Student: The surface to be covered is a patch of strands, with adjoining loops and a little helix, on a DUF961 domain-containing protein from Enterococcus. The binder is a nanobody.

Target: MDYLKLKPKETFGTLSFVGKPIKGAEYMQGSGQDRKHVGNYVRMLSSRQAETLEFIVDPRINLSEFKFGDVVTIEDVKAEPMVEATRNGAIKGWRLFVQSIKKGNA

Starting nanobody: EVQLVESGGGLVQPGGSLTLSCAASGSIFSIDLMAWYRQAPGKKRELVAGIFSDGYIDYMDSVKGRFTISRDNAKNSVYLQMNSLRAEDTAVYYCAAFGDYSSGRGYWGQGTLVTVSS

A model of the two together, with the target as the first chain:
Amino acid sequence: MDYLKLKPKETFGTLSFVGKPIKGAEYMQGSGQDRKHVGNYVRMLSSRQAETLEFIVDPRINLSEFKFGDVVTIEDVKAEPMVEATRNGAIKGWRLFVQSIKKGNA
Amino acid sequence: EVQLVESGGGLVQPGGSLTLSCAASGSIFSIDLMAWYRQAPGKKRELVAGIFSDGYIDYMDSVKGRFTISRDNAKNSVYLQMNSLRAEDTAVYYCAAFGDYSSGRGYWGQGTLVTVSS
């Protein structure tokens, strides 16, 4: 799996926890009997980009500790390109994997 | 491209109620999150409530059970029903709209003042 390592504060600025998606909260990889639960989707609001973002966090991270509006810090962010097969490998977006998330103090 | 106009602020006694309104106009189809923020004098602006385009709603803990966010798509409007108001709810309330990462920048209204005082 090819991905880029991002510097979260320089890329996103301040992040606020704003919840989980209603549908499709689990990110799965593989097919058939090889499907694995690799992460959970989390919605955040980026101050620098002034937009909502979806991150895929390690499923062992206890998201119930986070409340709506909490300022958070994330570490070890990896961006995997989402490539559209019919556009000669053109990147259509990014999957953002996060290995560590903590409450921040603003 | 998006304009947000808040209304409904005012002076109210503790325990009272107010309804805030936020009317949206312009290129509203790319908006993913409509939210209410508030800012008390000398304090940081804080996220109070949000309603996502998929219908998900959430609130900061201190207002849960007292505040209700809702949306009227026919009027392109978002509302904040504030019940059981407390002195600590005194602030300027701002409506905000945010797109996803592909849709551009967020938008802010001018603010409407809510004062809770006996």

How should I read the mutants?

Tutor: Structures and binding effects alike are computed estimates, untested by experiment. Each mutant is built on and compared with the working design, the best so far. Numbering is sequential along each chain and follows no antibody scheme.

Student: What does D32T/D54Y do, in CDR1 and CDR2?

Tutor: It underperforms the starting nanobody in silico and is dropped. Neither is placed reliably on the target, so contacts cannot explain the difference.

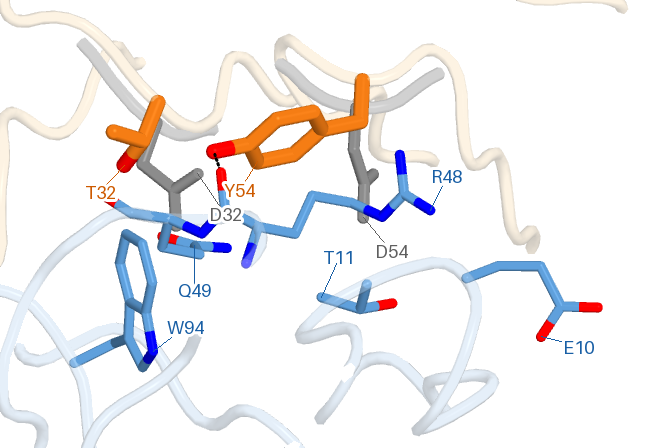
D32T/D54Y, with old side chains gray, new ones orange, and target Glu10, Thr11, Arg48, Gln49 and Trp94 blue. The close-ups each come from a single predicted structure, whose polar contacts are dashed; only those that persist from model to model count as bonds in the text.

Student: And S102G, in CDR3?

Tutor: It is superior by the score and becomes the working design. A credible pose appears, with the Gly102 backbone hydrogen-bonded to target Glu51. Glycine may allow a loop shape that serine disfavors.

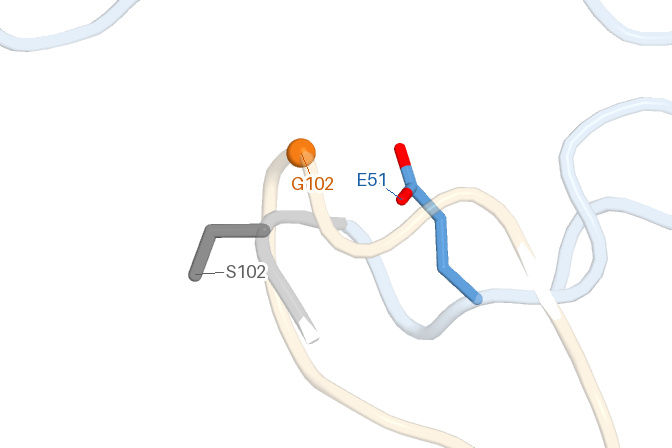
S102G beside target Glu51.

Student: What about D32N, in CDR1?

Tutor: This outperforms the working design in silico and is kept. Both side chains hydrogen-bond to target Thr52, but asparagine is neutral and may be easier to bury. Binder Asp54 also gains packing against target Ile22 and a hydrogen bond to its backbone.

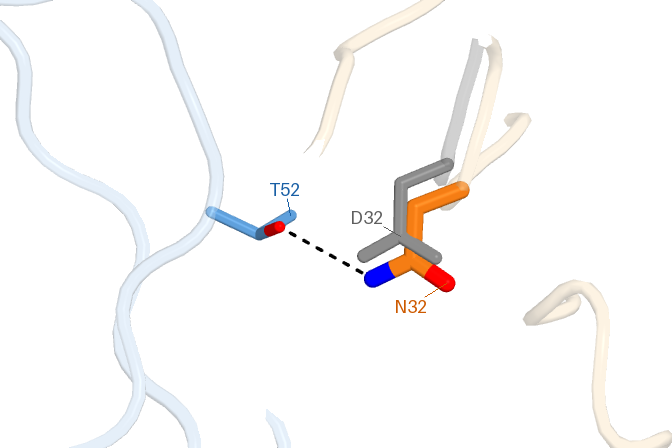
D32N beside target Thr52.

Student: How does D54Y/F98T fare, in CDR2 and CDR3?

Tutor: It is far inferior by the score, with no dependable pose. Tyrosine cannot keep Asp54's salt bridge to target Arg43, and threonine lacks the ring that Phe98 rests on target Leu45 and Ala50. Either loss could be responsible.

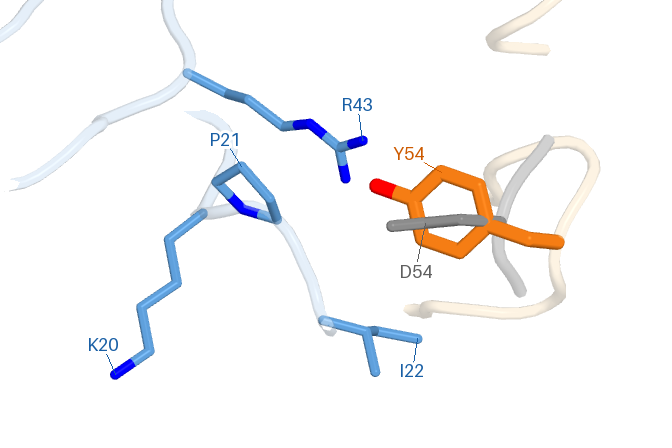
D54Y with target Lys20, Pro21, Ile22 and Arg43.

Student: What happens with D100P, in CDR3?

Tutor: The score is essentially level, so Asp100 stays. Either residue only grazes target Glu51 and Thr52. Binder Asn32 gains packing on target Thr52, and binder Tyr101 on target Phe12. Perhaps offsetting this, binder Phe52 loses its packing on Thr52, and binder Gly106 its backbone bond to target Ala50.

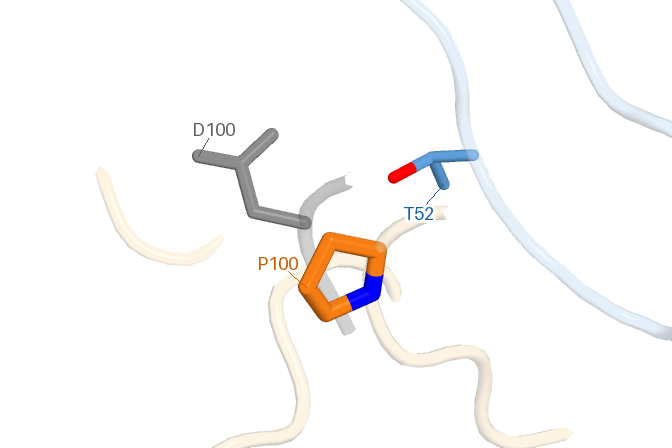
D100P near target Thr52.

Student: And L33F/G99N/Y101W, across CDR1 and CDR3?

Tutor: The trio is superior by the score and is carried forward. Phe33 keeps leucine's contacts with target Leu45 and Thr52 and adds Phe68. Asn99 pairs its backbone with target Ala50 as well as Thr52. Trp101 retains tyrosine's backbone bond to target Thr52 and packing on Leu53, while also reaching Phe12, Glu51 and Leu96. Binder Arg105 and Gly106 newly engage target Gln49. Larger rings plausibly cover this partly hydrophobic surface better, though no single replacement can be credited.

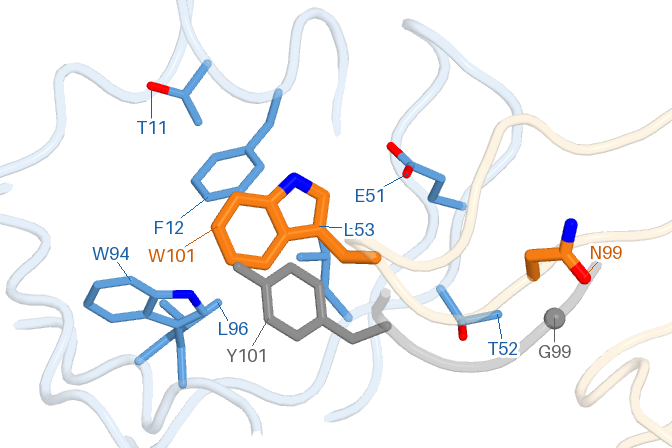
G99N and Y101W with target Phe12, Glu51, Thr52, Leu53, Trp94 and Leu96.

Student: What about A97M/D100P, both in CDR3?

Tutor: In silico the pair outperforms the working design, and both are adopted. The contacts do not explain why. Met97, like alanine, only brushes target Ala50, and Pro100 gives up the hydrogen bond that Asp100 now makes to target Thr52. Binder Asn32 gains packing there, but binder Phe33 leaves target Phe68 and binder Gly102 loses its bond to target Glu51.

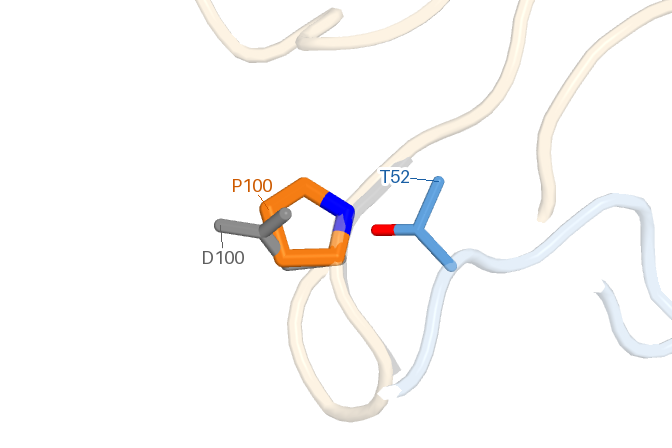
D100P beside target Thr52.

Student: How about F52I/Y59R/R105P, in CDR2 and CDR3?

Tutor: It underperforms heavily in silico and cannot be placed with confidence. In the working design, Phe52 lies against target Val18, Arg43 and Thr52, Tyr59 skims target Phe68, and Arg105 leans on target Gln49. Losing the Phe52 ring may matter, but so may the other replacements.

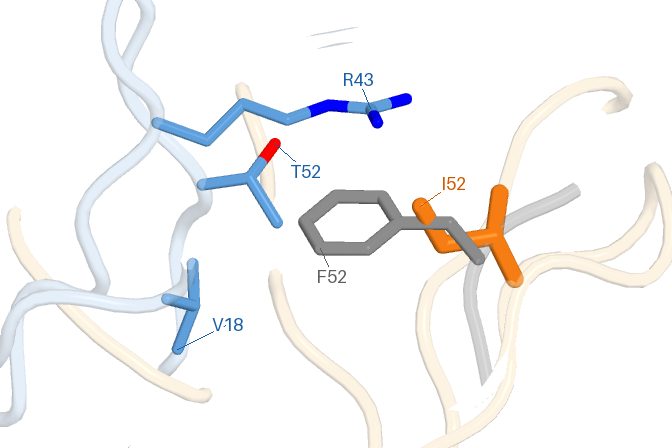
F52I with target Val18, Arg43 and Thr52.

Student: And R105E alone?

Tutor: It roughly ties by the score and is not adopted. Glutamate packs against target Gln49 as arginine does, though binder Trp101 loses its packing on target Glu51. The charge at 105 seems to matter little.

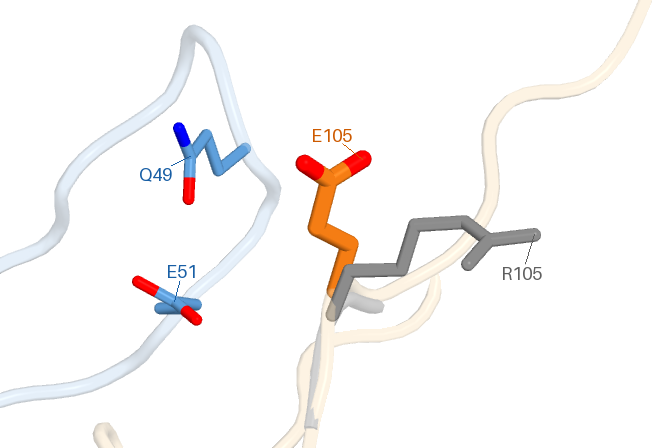
R105E with target Gln49 and Glu51.

Student: What does F98M/G106F do to CDR3?

Tutor: This mutant is far inferior by the score, and its placement is uncertain. Phe98 spans target Leu45, Ala50, Glu51 and Thr52, while Gly106 pairs with the backbone of target Gln49 and Ala50. Methionine may substitute poorly for a flat ring, or bulk at 106 may obstruct that pairing.

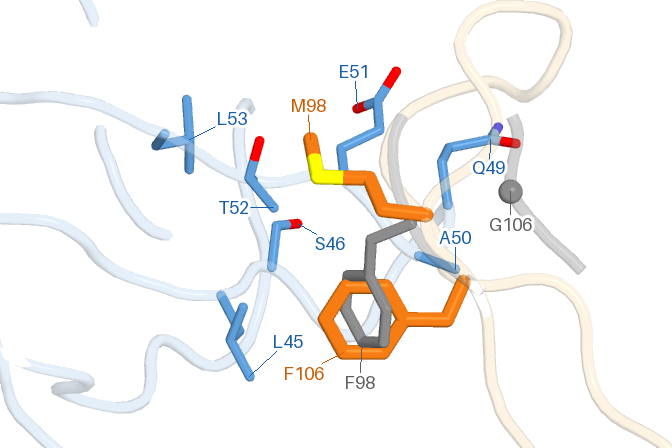
F98M/G106F with target Leu45, Gln49, Ala50, Glu51 and Thr52.

Student: And F52P/Y59F/G102Q?

Tutor: It underperforms by a wide margin in silico, leaving no trustworthy pose. Binder Tyr59 and Gly102 hardly meet the target, so suspicion falls on losing the well-packed Phe52, although glutamine at 102 could also disturb the loop.

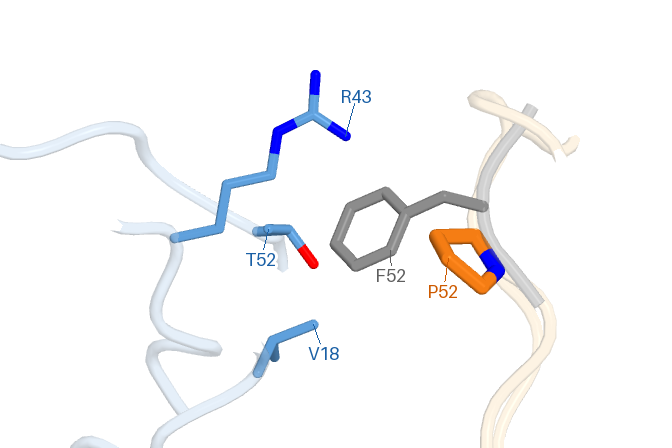
F52P with target Val18, Arg43 and Thr52.

Student: What about F52Y by itself?

Tutor: By the score it is far inferior, and no reliable pose remains. Only a hydroxyl is added, which suggests that the niche formed by target Val18, Arg43 and Thr52 lacks room or a partner for it.

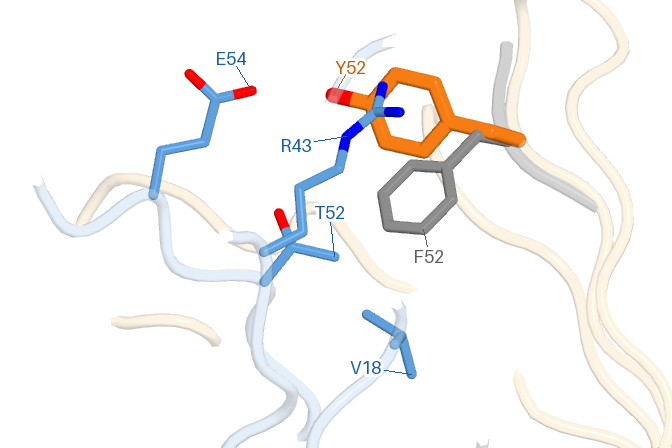
F52Y with target Val18, Arg43, Thr52 and Glu54.

Student: How does F33L/W101F compare?

Tutor: It greatly underperforms in silico. Leu33 still meets target Leu45 and Thr52. Phe101 keeps the backbone bond and its packing on target Phe12, Leu53 and Leu96, but misses Glu51 and Trp94, both of which tryptophan reaches in the working design. Binder Asp54 also loses its bond to target Ile22, and binder Arg105 its packing on target Gln49. Smaller side chains probably fill the interface less well, though their effects cannot be separated.

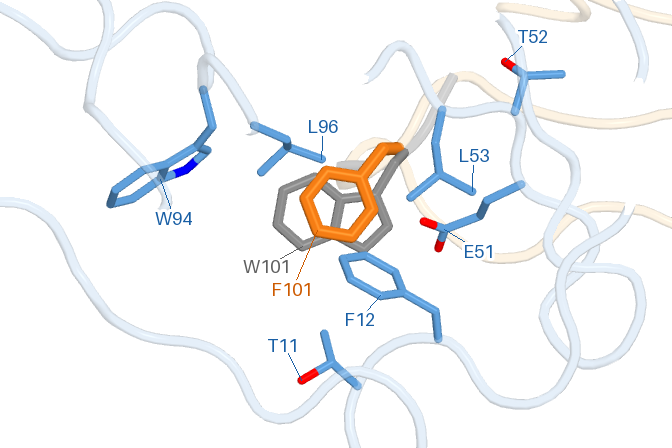
W101F with target Phe12, Glu51, Leu53, Trp94 and Leu96.

Student: And F98D?

Tutor: That is far inferior by the score. Aspartate hydrogen-bonds to target Thr52 but abandons the ring's packing on Leu45, Ala50 and Glu51. Binder Asn32 loses hold of Thr52, and binder Asn99 its bond to Ala50. New contacts elsewhere, such as binder Tyr37 on Leu45, apparently cannot make up for a charge in a largely nonpolar spot.

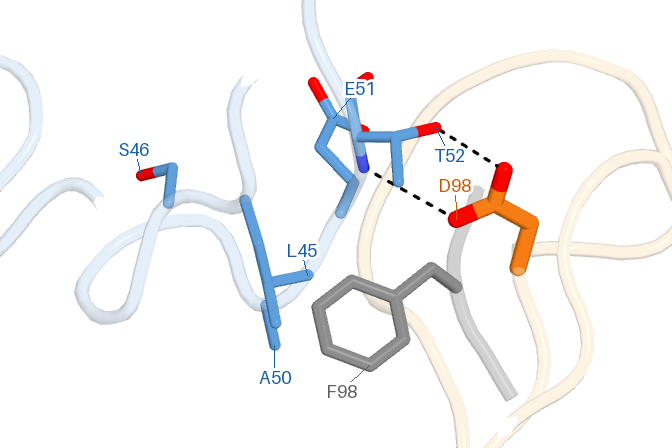
F98D with target Leu45, Ala50, Glu51 and Thr52.

Student: What comes of F52N/D58M, in CDR2?

Tutor: In silico it underperforms severely, without a convincing pose. A small polar amide replaces the packed ring, and Asp58, which rests on target Phe68, changes too, so the cause is not isolated.

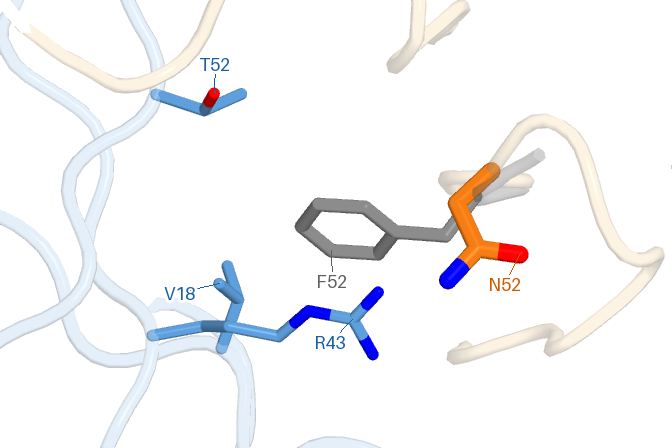
F52N with target Val18, Arg43 and Thr52.

Student: And F52S alone?

Tutor: It too is far inferior by the score, with no settled placement. Serine is presumably too small to bridge target Val18, Arg43 and Thr52. Together with tyrosine's result, this points to a need for phenylalanine's particular shape and nonpolar character.

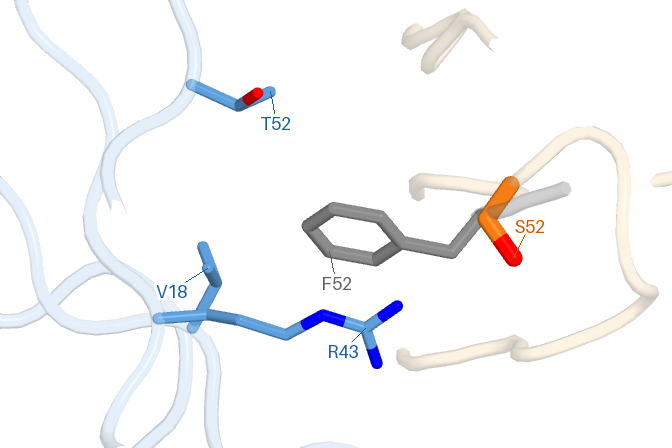
F52S with target Val18, Arg43 and Thr52.

Student: What does G55A do, in CDR2?

Tutor: It performs about equally in silico, and glycine stays. Both residues only skim target Ile22, so the extra methyl seems to be tolerated without contributing.

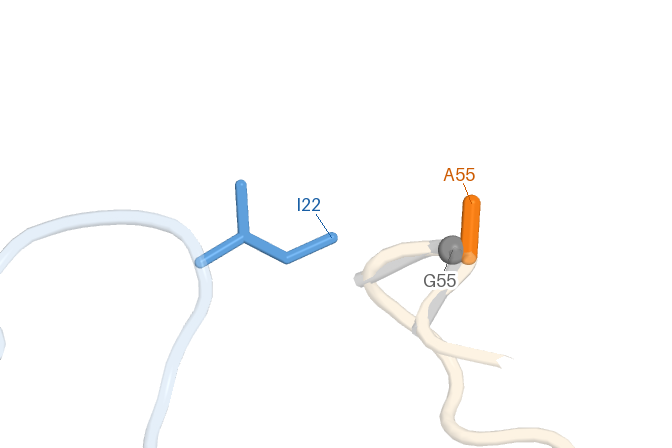
G55A near target Ile22.

Student: And Y59H?

Tutor: The score hardly moves, and tyrosine is retained. Either ring makes just glancing contact with target Phe68, as suits a position at the rim.

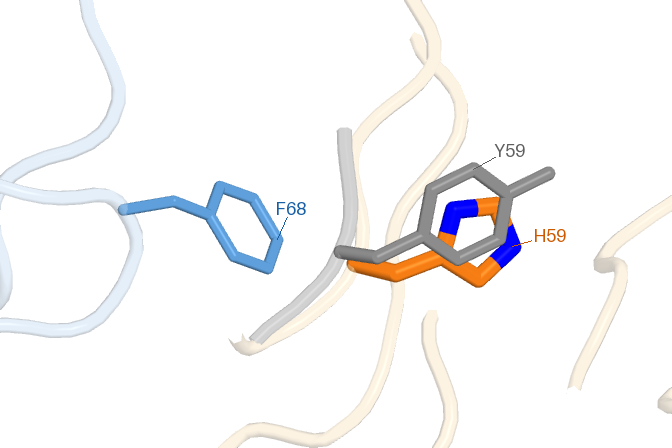
Y59H near target Phe68.

Student: How about D58L/M97A/F98P?

Tutor: It underperforms sharply in silico and has no clear pose. Proline removes Phe98's broad packing and may distort the backbone beside binder Asn99. Changing Asp58, against target Phe68, or Met97, near target Ala50, may also contribute.

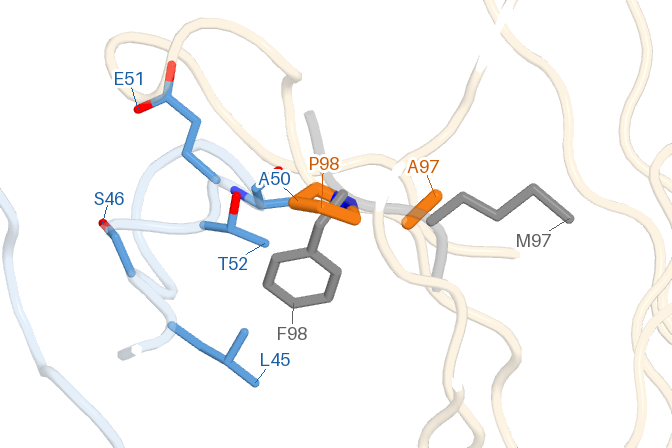
M97A and F98P with target Leu45, Ala50, Glu51 and Thr52.

Student: Which design is best overall?

Tutor: The one carrying D32N/L33F/A97M/G99N/D100P/Y101W/S102G. It is far superior to the start by the score, and its interface is predicted with moderate confidence.

Final nanobody: EVQLVESGGGLVQPGGSLTLSCAASGSIFSINFMAWYRQAPGKKRELVAGIFSDGYIDYMDSVKGRFTISRDNAKNSVYLQMNSLRAEDTAVYYCAMFNPWGSGRGYWGQGTLVTVSS

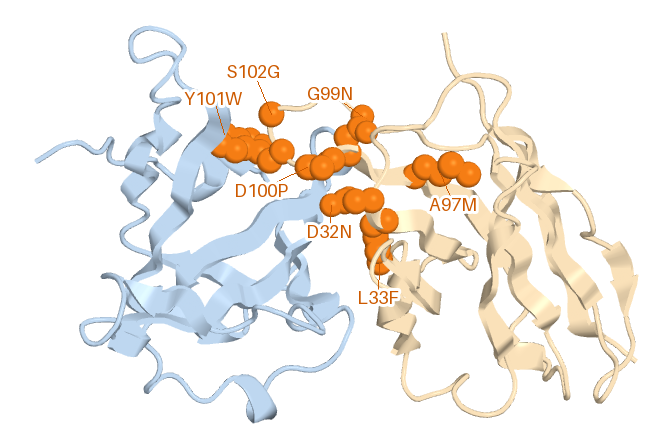
The final complex, with the target pale blue, the binder pale orange and side chains that differ from the start as orange spheres.

Student: So what does this target want from a binder?

Tutor: The predictions favor a CDR3 that pairs its backbone, at 99, 101 and 106, with target Gln49, Ala50 and Thr52, surrounded by aromatic packing. That means binder Phe33 and Phe98 over target Leu45 and Thr52, binder Trp101 across target Phe12, Leu53, Trp94 and Leu96, and binder Phe52 against target Val18 and Arg43.

They also favor a neutral hydrogen-bonding side chain at binder position 32 and glycine at 102. Modeled salt bridges join binder Asp54 to target Arg43 and framework Asp61 to target Lys67, though neither is tested alone. Binder positions 55, 59 and 105 tolerate the single replacements tried. The things to avoid are shrinking the central rings, adding a hydroxyl to Phe52, and trading Phe98's packing for a charge, even one that brings new hydrogen bonds.